The target is a glutathione S-transferase from Mesangiospermae.

Target sequence: MKDKEVILLDCEPSMFGMRLRVALAEKAVEYEYREEDLNSKSALLLQTNPVHKKIPVLIHNGKAVCESLVALEYIDETWKGNPPLMPSDPYQRAHARFWADYIDKQIHGSGRRLWLLKGKELEGAKAEFMGHLKLFEEELGDKLYFAGESSLGFLDVALIPFYSWFYAYEKCSGMRIEDECPKLIAWAKRCMEKESVAKSLGDPLRVYEYCLKLRKKYGVE

Starting binder sequence: SELDVSEAMARLFDAFQESRHSGSLGDGLPDYTEEDREALAQLEAQNPEAYRNFMEDARNGDF

The predicted pose of the binder on its target:
């Protein structure tokens, strides 16, 4: 049965790729990992995601699923291990999607500003990024996970990869995330205690080295 | 008094990311301010390799 052919086109420091690594690990899905060189994208990547030409791409039995949040739902629906990533209640599903969309539209870009900007503009970027994180700290509240008390859910998987970038963000900007968002850091450490998360996230030091490489590549060091 | 190239880069990254949802693949250059255009032109003139690398990565939206 060919239902087991799963390939992940990915890039080690990608927080979006890490989402799929965590989800596949949570579902105990075996897959072939393929590291892409983003400076020389493979023919397979260009064929399977011709629209955006981006990783991650999940290839399941020769069919490509593009966009990390789309692929998370695909994984959750295809491999129905317990517990599911998405709740069954329609309102709770909409709520999880709202916050996941917020990550992609606000956290990603504002995090990028922390290693691109300098001087006065960096100070503004630090305040903006911290403001976004505080919204997630409030959304977490007293819960162990965004999904509740027992297990990772969709929103947890969408956000936890950004923890692997926190060291780079702090080193480049001088901000101290735990001082202002202690509950969110405690949540991240709880997630890291799960093998699925620990083995899937990038090493913070390697992510920082990659970040410095990008700064040099863009002439902003 | 100098144009802030890093700020222009950050805005362009965000603009490309937003414009991809419009369905204009590969031809949709984002609208950006005259100051942003000037800052990017300065980068191109002073460091053409960094400019090309940045524009390619921003268009592709990898990071």
């Amino acid at each position: 049965m060919k239902d087991k052919e799963v390939i992940l086109l990915d890039c080690e420091p990608s927080m979006f790729g890490m989402r799929l690594r965590v989800a596949l690990a949570e579902k105990a899905v075996e897959y072939e990992y393929r590291e892409e060189d983003l400076n020389s994208k493979s023919a397979l990547l260009l064929q399977t995601n011709p629209v955006h030409k981006k990783i991650p791409v999940l290839i399941h039995n020769g069919k490509a699923v593009c966009e990390s949040l789309v692929a998370l739902e695909y994984i959750d629906e295809t491999w129905k291990g317990n517990p599911p990533l998405m709740p069954s209640d329609p309102y709770q599903r909409a709520h999880a999607r709202f916050w996941a969309d917020y990550i992609d539209k606000q956290i990603h870009g504002s995090g990028r500003r922390l290693w691109l900007l300098k001087g006065k503009e960096l100070e503004g970027a630090k305040a903006e990024f911290m403001g976004h994180l505080k919204l997630f700290e409030e959304e977490l509240g007293d819960k162990l996970y965004f999904a509740g008390e027992s297990s990772l859910g969709f929103l947890d998987v969408a956000l936890i990869p950004f923890y692997s970038w926190f060291y780079a963000y702090e080193k480049c900007s001088g901000m101290r995330i735990e001082d202002e968002c202690p509950k969110l850091i405690a949540w991240a450490k709880r997630c890291m205690e799960k093998e699925s998360v620990a083995k899937s996230l990038g090493d913070p030091l390697r992510v920082y080295e990659y970040c410095l490489k990008l700064r040099k590549k863009y002439g902003v060091e | 008094s100098e144009l802030d190239v890093s700020e222009a880069m950050a805005r362009l990254f965000d603009a490309f990311q937003e414009s991809r949802h419009s369905g204009s693949l590969g031809d949709g250059l984002p609208d950006y301010t005259e100051e942003d255009r000037e800052a990017l032109a300065q980068l191109e003139a002073q460091n053409p390799e960094a400019y090309r690398n940045f524009m390619e990565d921003a268009r592709n939206g990898d990071f």

All structures and binding outcomes here are computed predictions, not laboratory measurements.

## Design 1

Problem: What happens when binder Asp57, in helix 3, changes to Glu?

Solution: Predicted affinity is lower, so the starting binder remains the incumbent. Asp57 forms a salt bridge with target Lys217 and hydrogen-bonds to target Tyr218 while resting against it. Glu keeps the charge but may be too long for this arrangement, though the model gives no reliable pose to check.

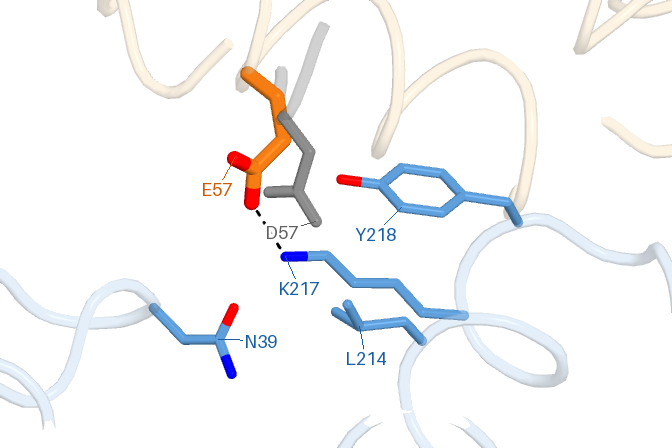
Asp57 to Glu, with the old side chain gray, the new one orange, and target Asn39, Leu214, Lys217 and Tyr218 blue. Dashes in these pictures mark polar contacts in a single prediction; only those that persist from model to model count as bonds in the text.

## Design 2

Problem: How does the binder fare with Asp57 to Glu plus a loop change, Asp62 to Ala?

Solution: It ranks lower than the incumbent. Ala removes a charged side chain that lies against target Leu38. The complex again cannot be modelled with confidence, and since Glu57 alone ranks lower, the effect of Ala62 is unclear.

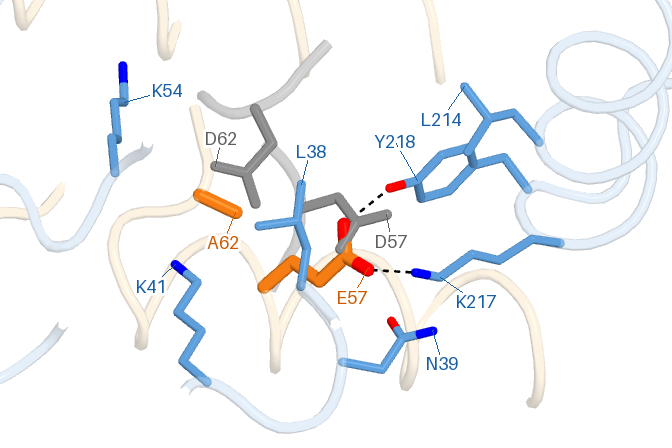
Asp57 to Glu and Asp62 to Ala, with target Leu38, Lys41, Lys217 and Tyr218.

## Design 3

Problem: What does Ala10 to Trp do in the binder's helix 1?

Solution: This design is predicted to bind far worse and is dropped. Ala10 sits against target Arg113, where a bulky indole probably cannot fit. Without a trustworthy pose, crowding remains an inference.

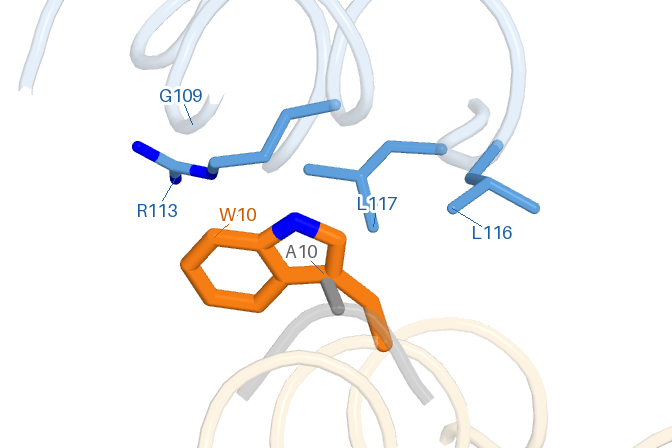
Ala10 to Trp, with target Gly109, Arg113, Leu116 and Leu117.

## Design 4

Problem: How does Ala50 to Val, in binder helix 3, compare?

Solution: It ranks about the same, and the incumbent stays. Val touches target Tyr218 as Ala does, but the binder shifts. Its Ala10 reaches target Leu117 and its Asn60 backbone bonds to target Lys41, while its Asp57 and Phe63 lose some packing. These gains and losses may cancel.

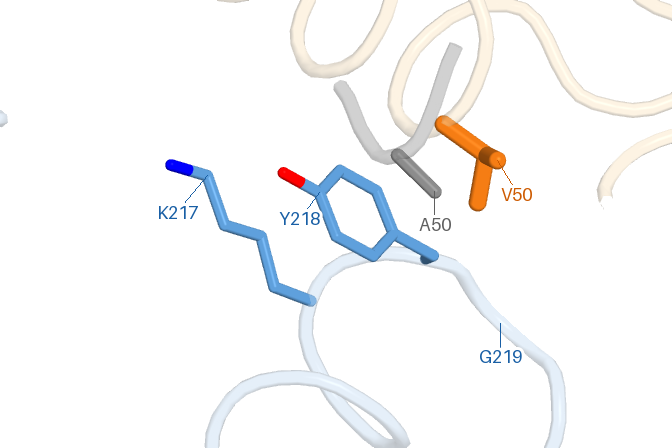
Ala50 to Val, with target Lys217, Tyr218 and Gly219.

## Design 5

Problem: What follows from Phe54 to Tyr, which adds a hydroxyl in binder helix 3?

Solution: Predicted affinity is far higher, and this design becomes the incumbent. Local contacts do not explain it: Phe54 packs against target Tyr218, whereas Tyr54 only grazes it. Elsewhere, binder Val5 meets target Gly219 and binder Ala10 meets target Leu116 and Leu117, although losses include binder Asp14's salt bridge to target Arg112. Helix 1 may be seated more favorably overall.

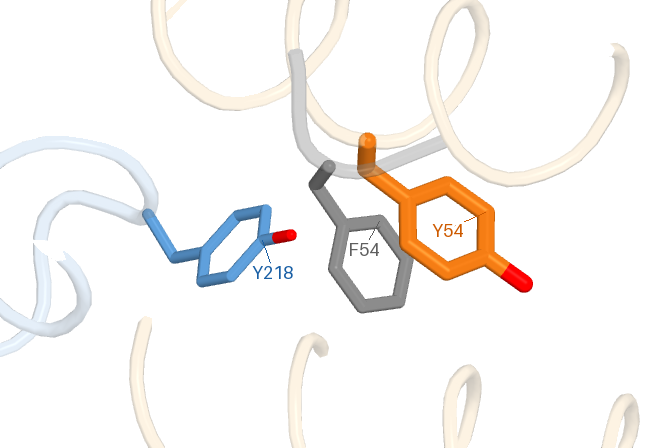
Phe54 to Tyr, with target Tyr218.

## Design 6

Problem: With Tyr54 in place, what is the effect of Asp62 to Asn in the binder's terminal loop?

Solution: The change is expected to enhance affinity and is carried forward. In the incumbent, Asp62 forms a salt bridge with target Lys41. Asn hydrogen-bonds to that lysine instead, and also touches target Leu38 and bonds to its backbone. An amide can both donate and accept hydrogen bonds, which may suit this target loop.

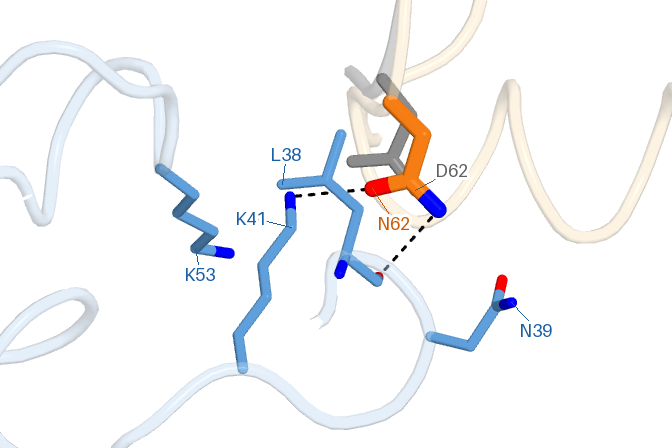
Asp62 to Asn, with target Leu38, Asn39, Lys41 and Lys53.

## Design 7

Problem: Where does Ala50 to Leu, in binder helix 3, rank?

Solution: It ranks far lower, so Ala50 stays. Leu still touches target Tyr218, but nearby binder Asn53 loses its hydrogen bond to the target Lys217 backbone. Binder Met9 and Arg20 also lose packing against target Leu116 and Lys54, respectively. Given that Val is tolerated in the starting binder, Leu may exceed the available room.

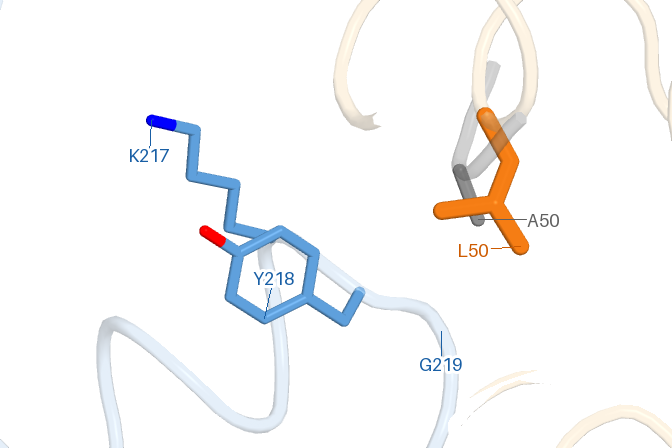
Ala50 to Leu, with target Lys217, Tyr218 and Gly219.

## Design 8

Problem: What do Phe13 to Met and Arg20 to Tyr do together in binder helix 1?

Solution: The design is more likely to bind, by the model, and becomes the incumbent. Met13 keeps Phe's packing against target Arg112, Leu116 and Tyr218, and its backbone gains a hydrogen bond to Arg112. Tyr20 removes a positive charge beside target Lys54, lies against that residue and target His52, and hydrogen-bonds to target Glu67. Binder His21 also engages target Asp104. Relief of charge repulsion plausibly helps, but neither change is tested alone.

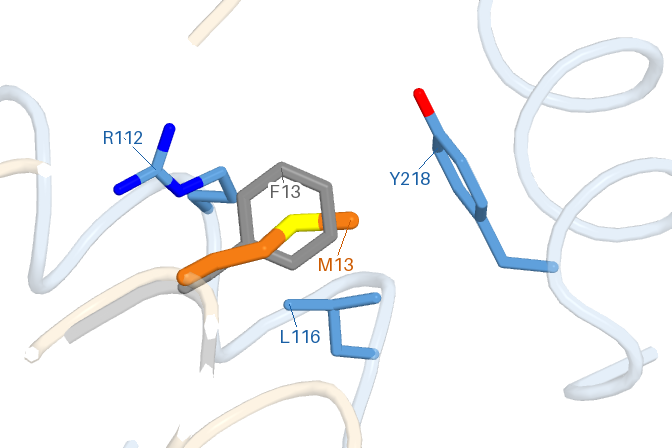
Phe13 to Met, with target Arg112, Leu116 and Tyr218.

## Design 9

Problem: How does the binder respond to Met13 to Trp with Asp14 to Glu, both in helix 1?

Solution: It is predicted to bind worse, and neither change is kept. Trp13 retains target Arg112 and Tyr218 as neighbors but loses Leu116 and the backbone bond to Arg112. Glu14 only brushes target Arg113, Asp14's salt-bridge partner. Either larger side chain could be responsible.

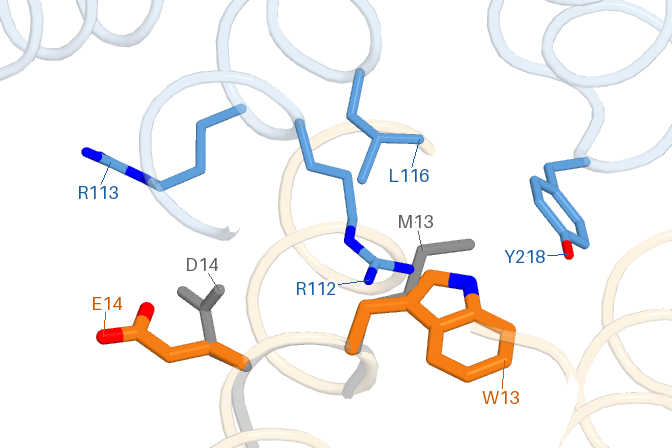
Met13 to Trp and Asp14 to Glu, with target Arg112, Arg113, Leu116 and Tyr218.

## Design 10

Problem: What comes of the binder loop changes Gly26 to Lys and Phe63 to Leu?

Solution: Predicted affinity is about the same, and the incumbent stands. Neither Gly26 nor Lys26 makes lasting contact with the target. Leu63 gives up packing against target Tyr218 but keeps the hydrogen bond from its backbone to target Lys54, which needs no aromatic ring.

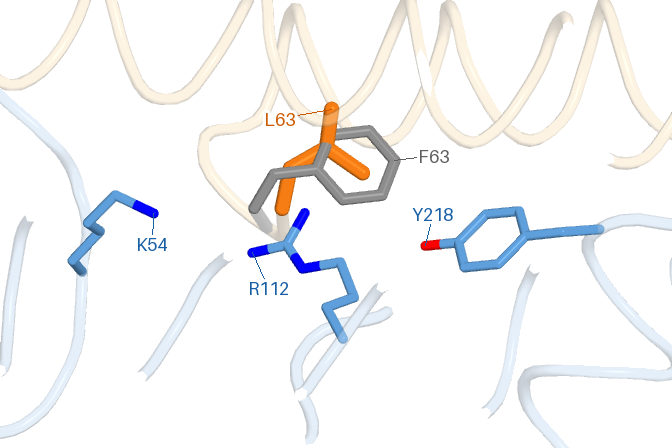
Phe63 to Leu, with target Lys54, Arg112 and Tyr218.

## Design 11

Problem: How does Phe16 to Tyr, in binder helix 1, affect the prediction?

Solution: The ranking hardly moves, so Phe16 stays. Phe has only marginal contact with target Lys54, whereas Tyr hydrogen-bonds to it. That bond may merely replace bonds that both groups would otherwise make with water.

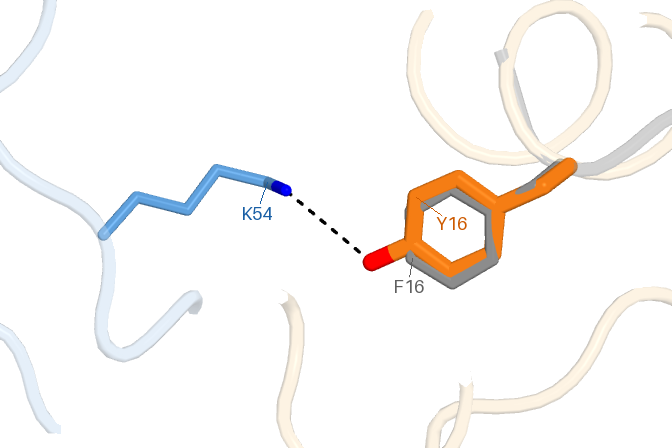
Phe16 to Tyr, with target Lys54.

## Design 12

Problem: What if the binder combines Phe16 to Tyr with Phe63 to Leu?

Solution: It is predicted to bind about as well as the incumbent, which is retained. Tyr16 bonds to and rests against target Lys54, while Leu63 keeps its backbone bond to that lysine and loses target Tyr218. The pairing shows no clear advantage.

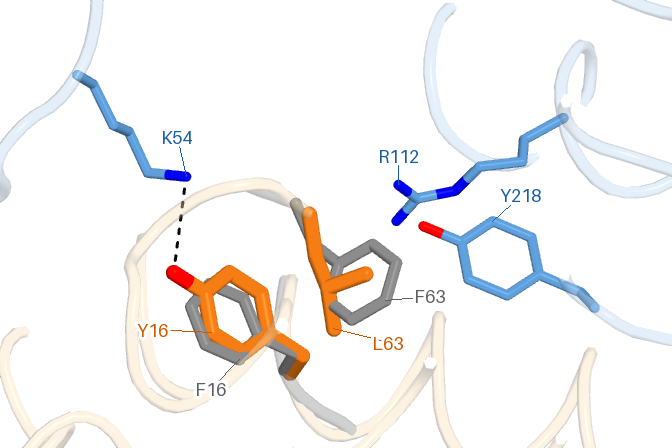
Phe16 to Tyr and Phe63 to Leu, with target Lys54, Arg112 and Tyr218.

## Design 13

Problem: What is the result of Tyr20 to His in binder helix 1?

Solution: This change is expected to reduce affinity and is set aside. Tyr20's contacts with target His52, Lys54 and Glu67 disappear, and His finds no stable partner. Binder His21 also lets go of target Asp104 and Lys105. The smaller ring probably cannot span the gap that Tyr and its hydroxyl bridge.

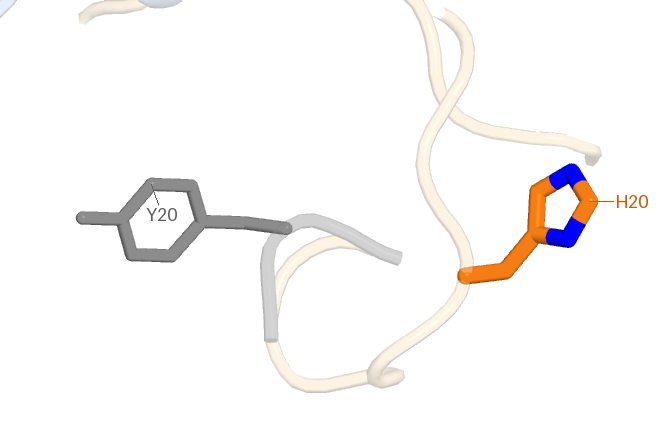
Tyr20 to His, with the old binder laid onto the new pose and no target residue near enough to draw.

## Design 14

Problem: How does Phe63 to Leu fare alone at the binder's C-terminus?

Solution: By the model, it is about as likely to bind, and the incumbent remains. The backbone bond to target Lys54 survives while contact with target Tyr218 goes. New packing of binder Met9 against target Val220, and binder Asn62 against target Leu38, may compensate.

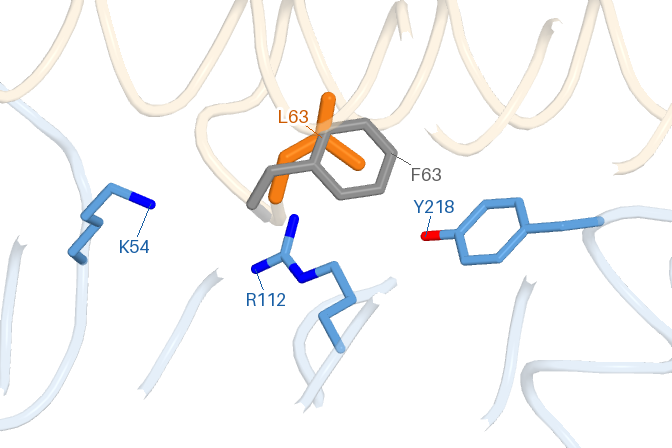
Phe63 to Leu, with target Lys54, Arg112 and Tyr218.

## Design 15

Problem: What happens with Ala10 to Ser and Asp14 to Pro in binder helix 1?

Solution: Predicted affinity is far lower, and both changes are dropped. Ser10 preserves Ala's contacts with target Leu116 and Leu117, but Pro14 loses the salt bridge to target Arg113. Binder Tyr20 and His21 lose their bonds to target Glu67 and Asp104, respectively. Proline tends to disrupt helices, making it the likelier cause, though its effect is not isolated.

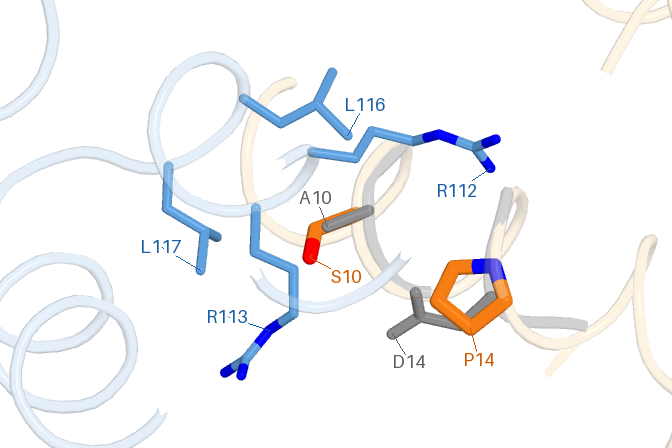
Ala10 to Ser and Asp14 to Pro, with target Arg112, Arg113, Leu116 and Leu117.

## What this target wants

Design 8 is the overall best and ranks far higher than the start, with a confidently predicted interface. It carries Phe13 to Met, Arg20 to Tyr, Phe54 to Tyr and Asp62 to Asn.

Final binder sequence: SELDVSEAMARLMDAFQESYHSGSLGDGLPDYTEEDREALAQLEAQNPEAYRNYMEDARNGNF

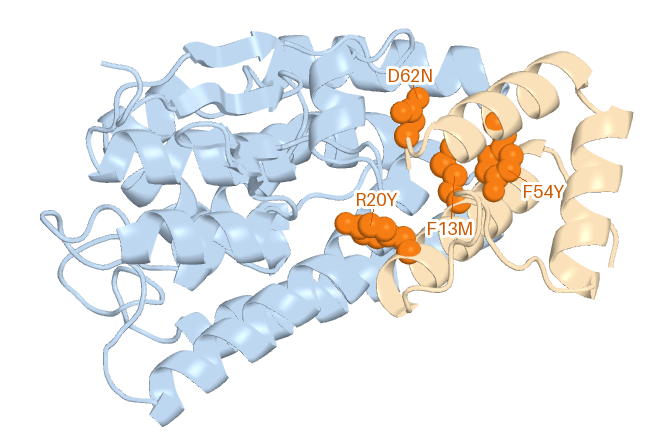
The final complex, with the target pale blue, the binder pale orange, and side chains that differ from the start as orange spheres.

In binder helix 1, the predictions favor nonpolar Met9, Ala10 and Met13 around target Leu116, acidic Asp14 facing target Arg113, and Tyr20 reaching target His52, Lys54 and Glu67. In helix 3, they favor a small residue at 50 and Asp at 57 beside target Tyr218 and Lys217, along with Tyr at 54, whose large benefit appears indirect. In the terminal loop, they prefer an amide at 62 near target Leu38 and Lys41. Binder position 63 accepts Phe or Leu, and position 16 Phe or Tyr.

The predictions disfavor bulk at binder positions 10 and 50, Glu at 57 and His at 20. They also argue against Trp13 with Glu14, and Ser10 with Pro14, though that evidence applies only to the pairs.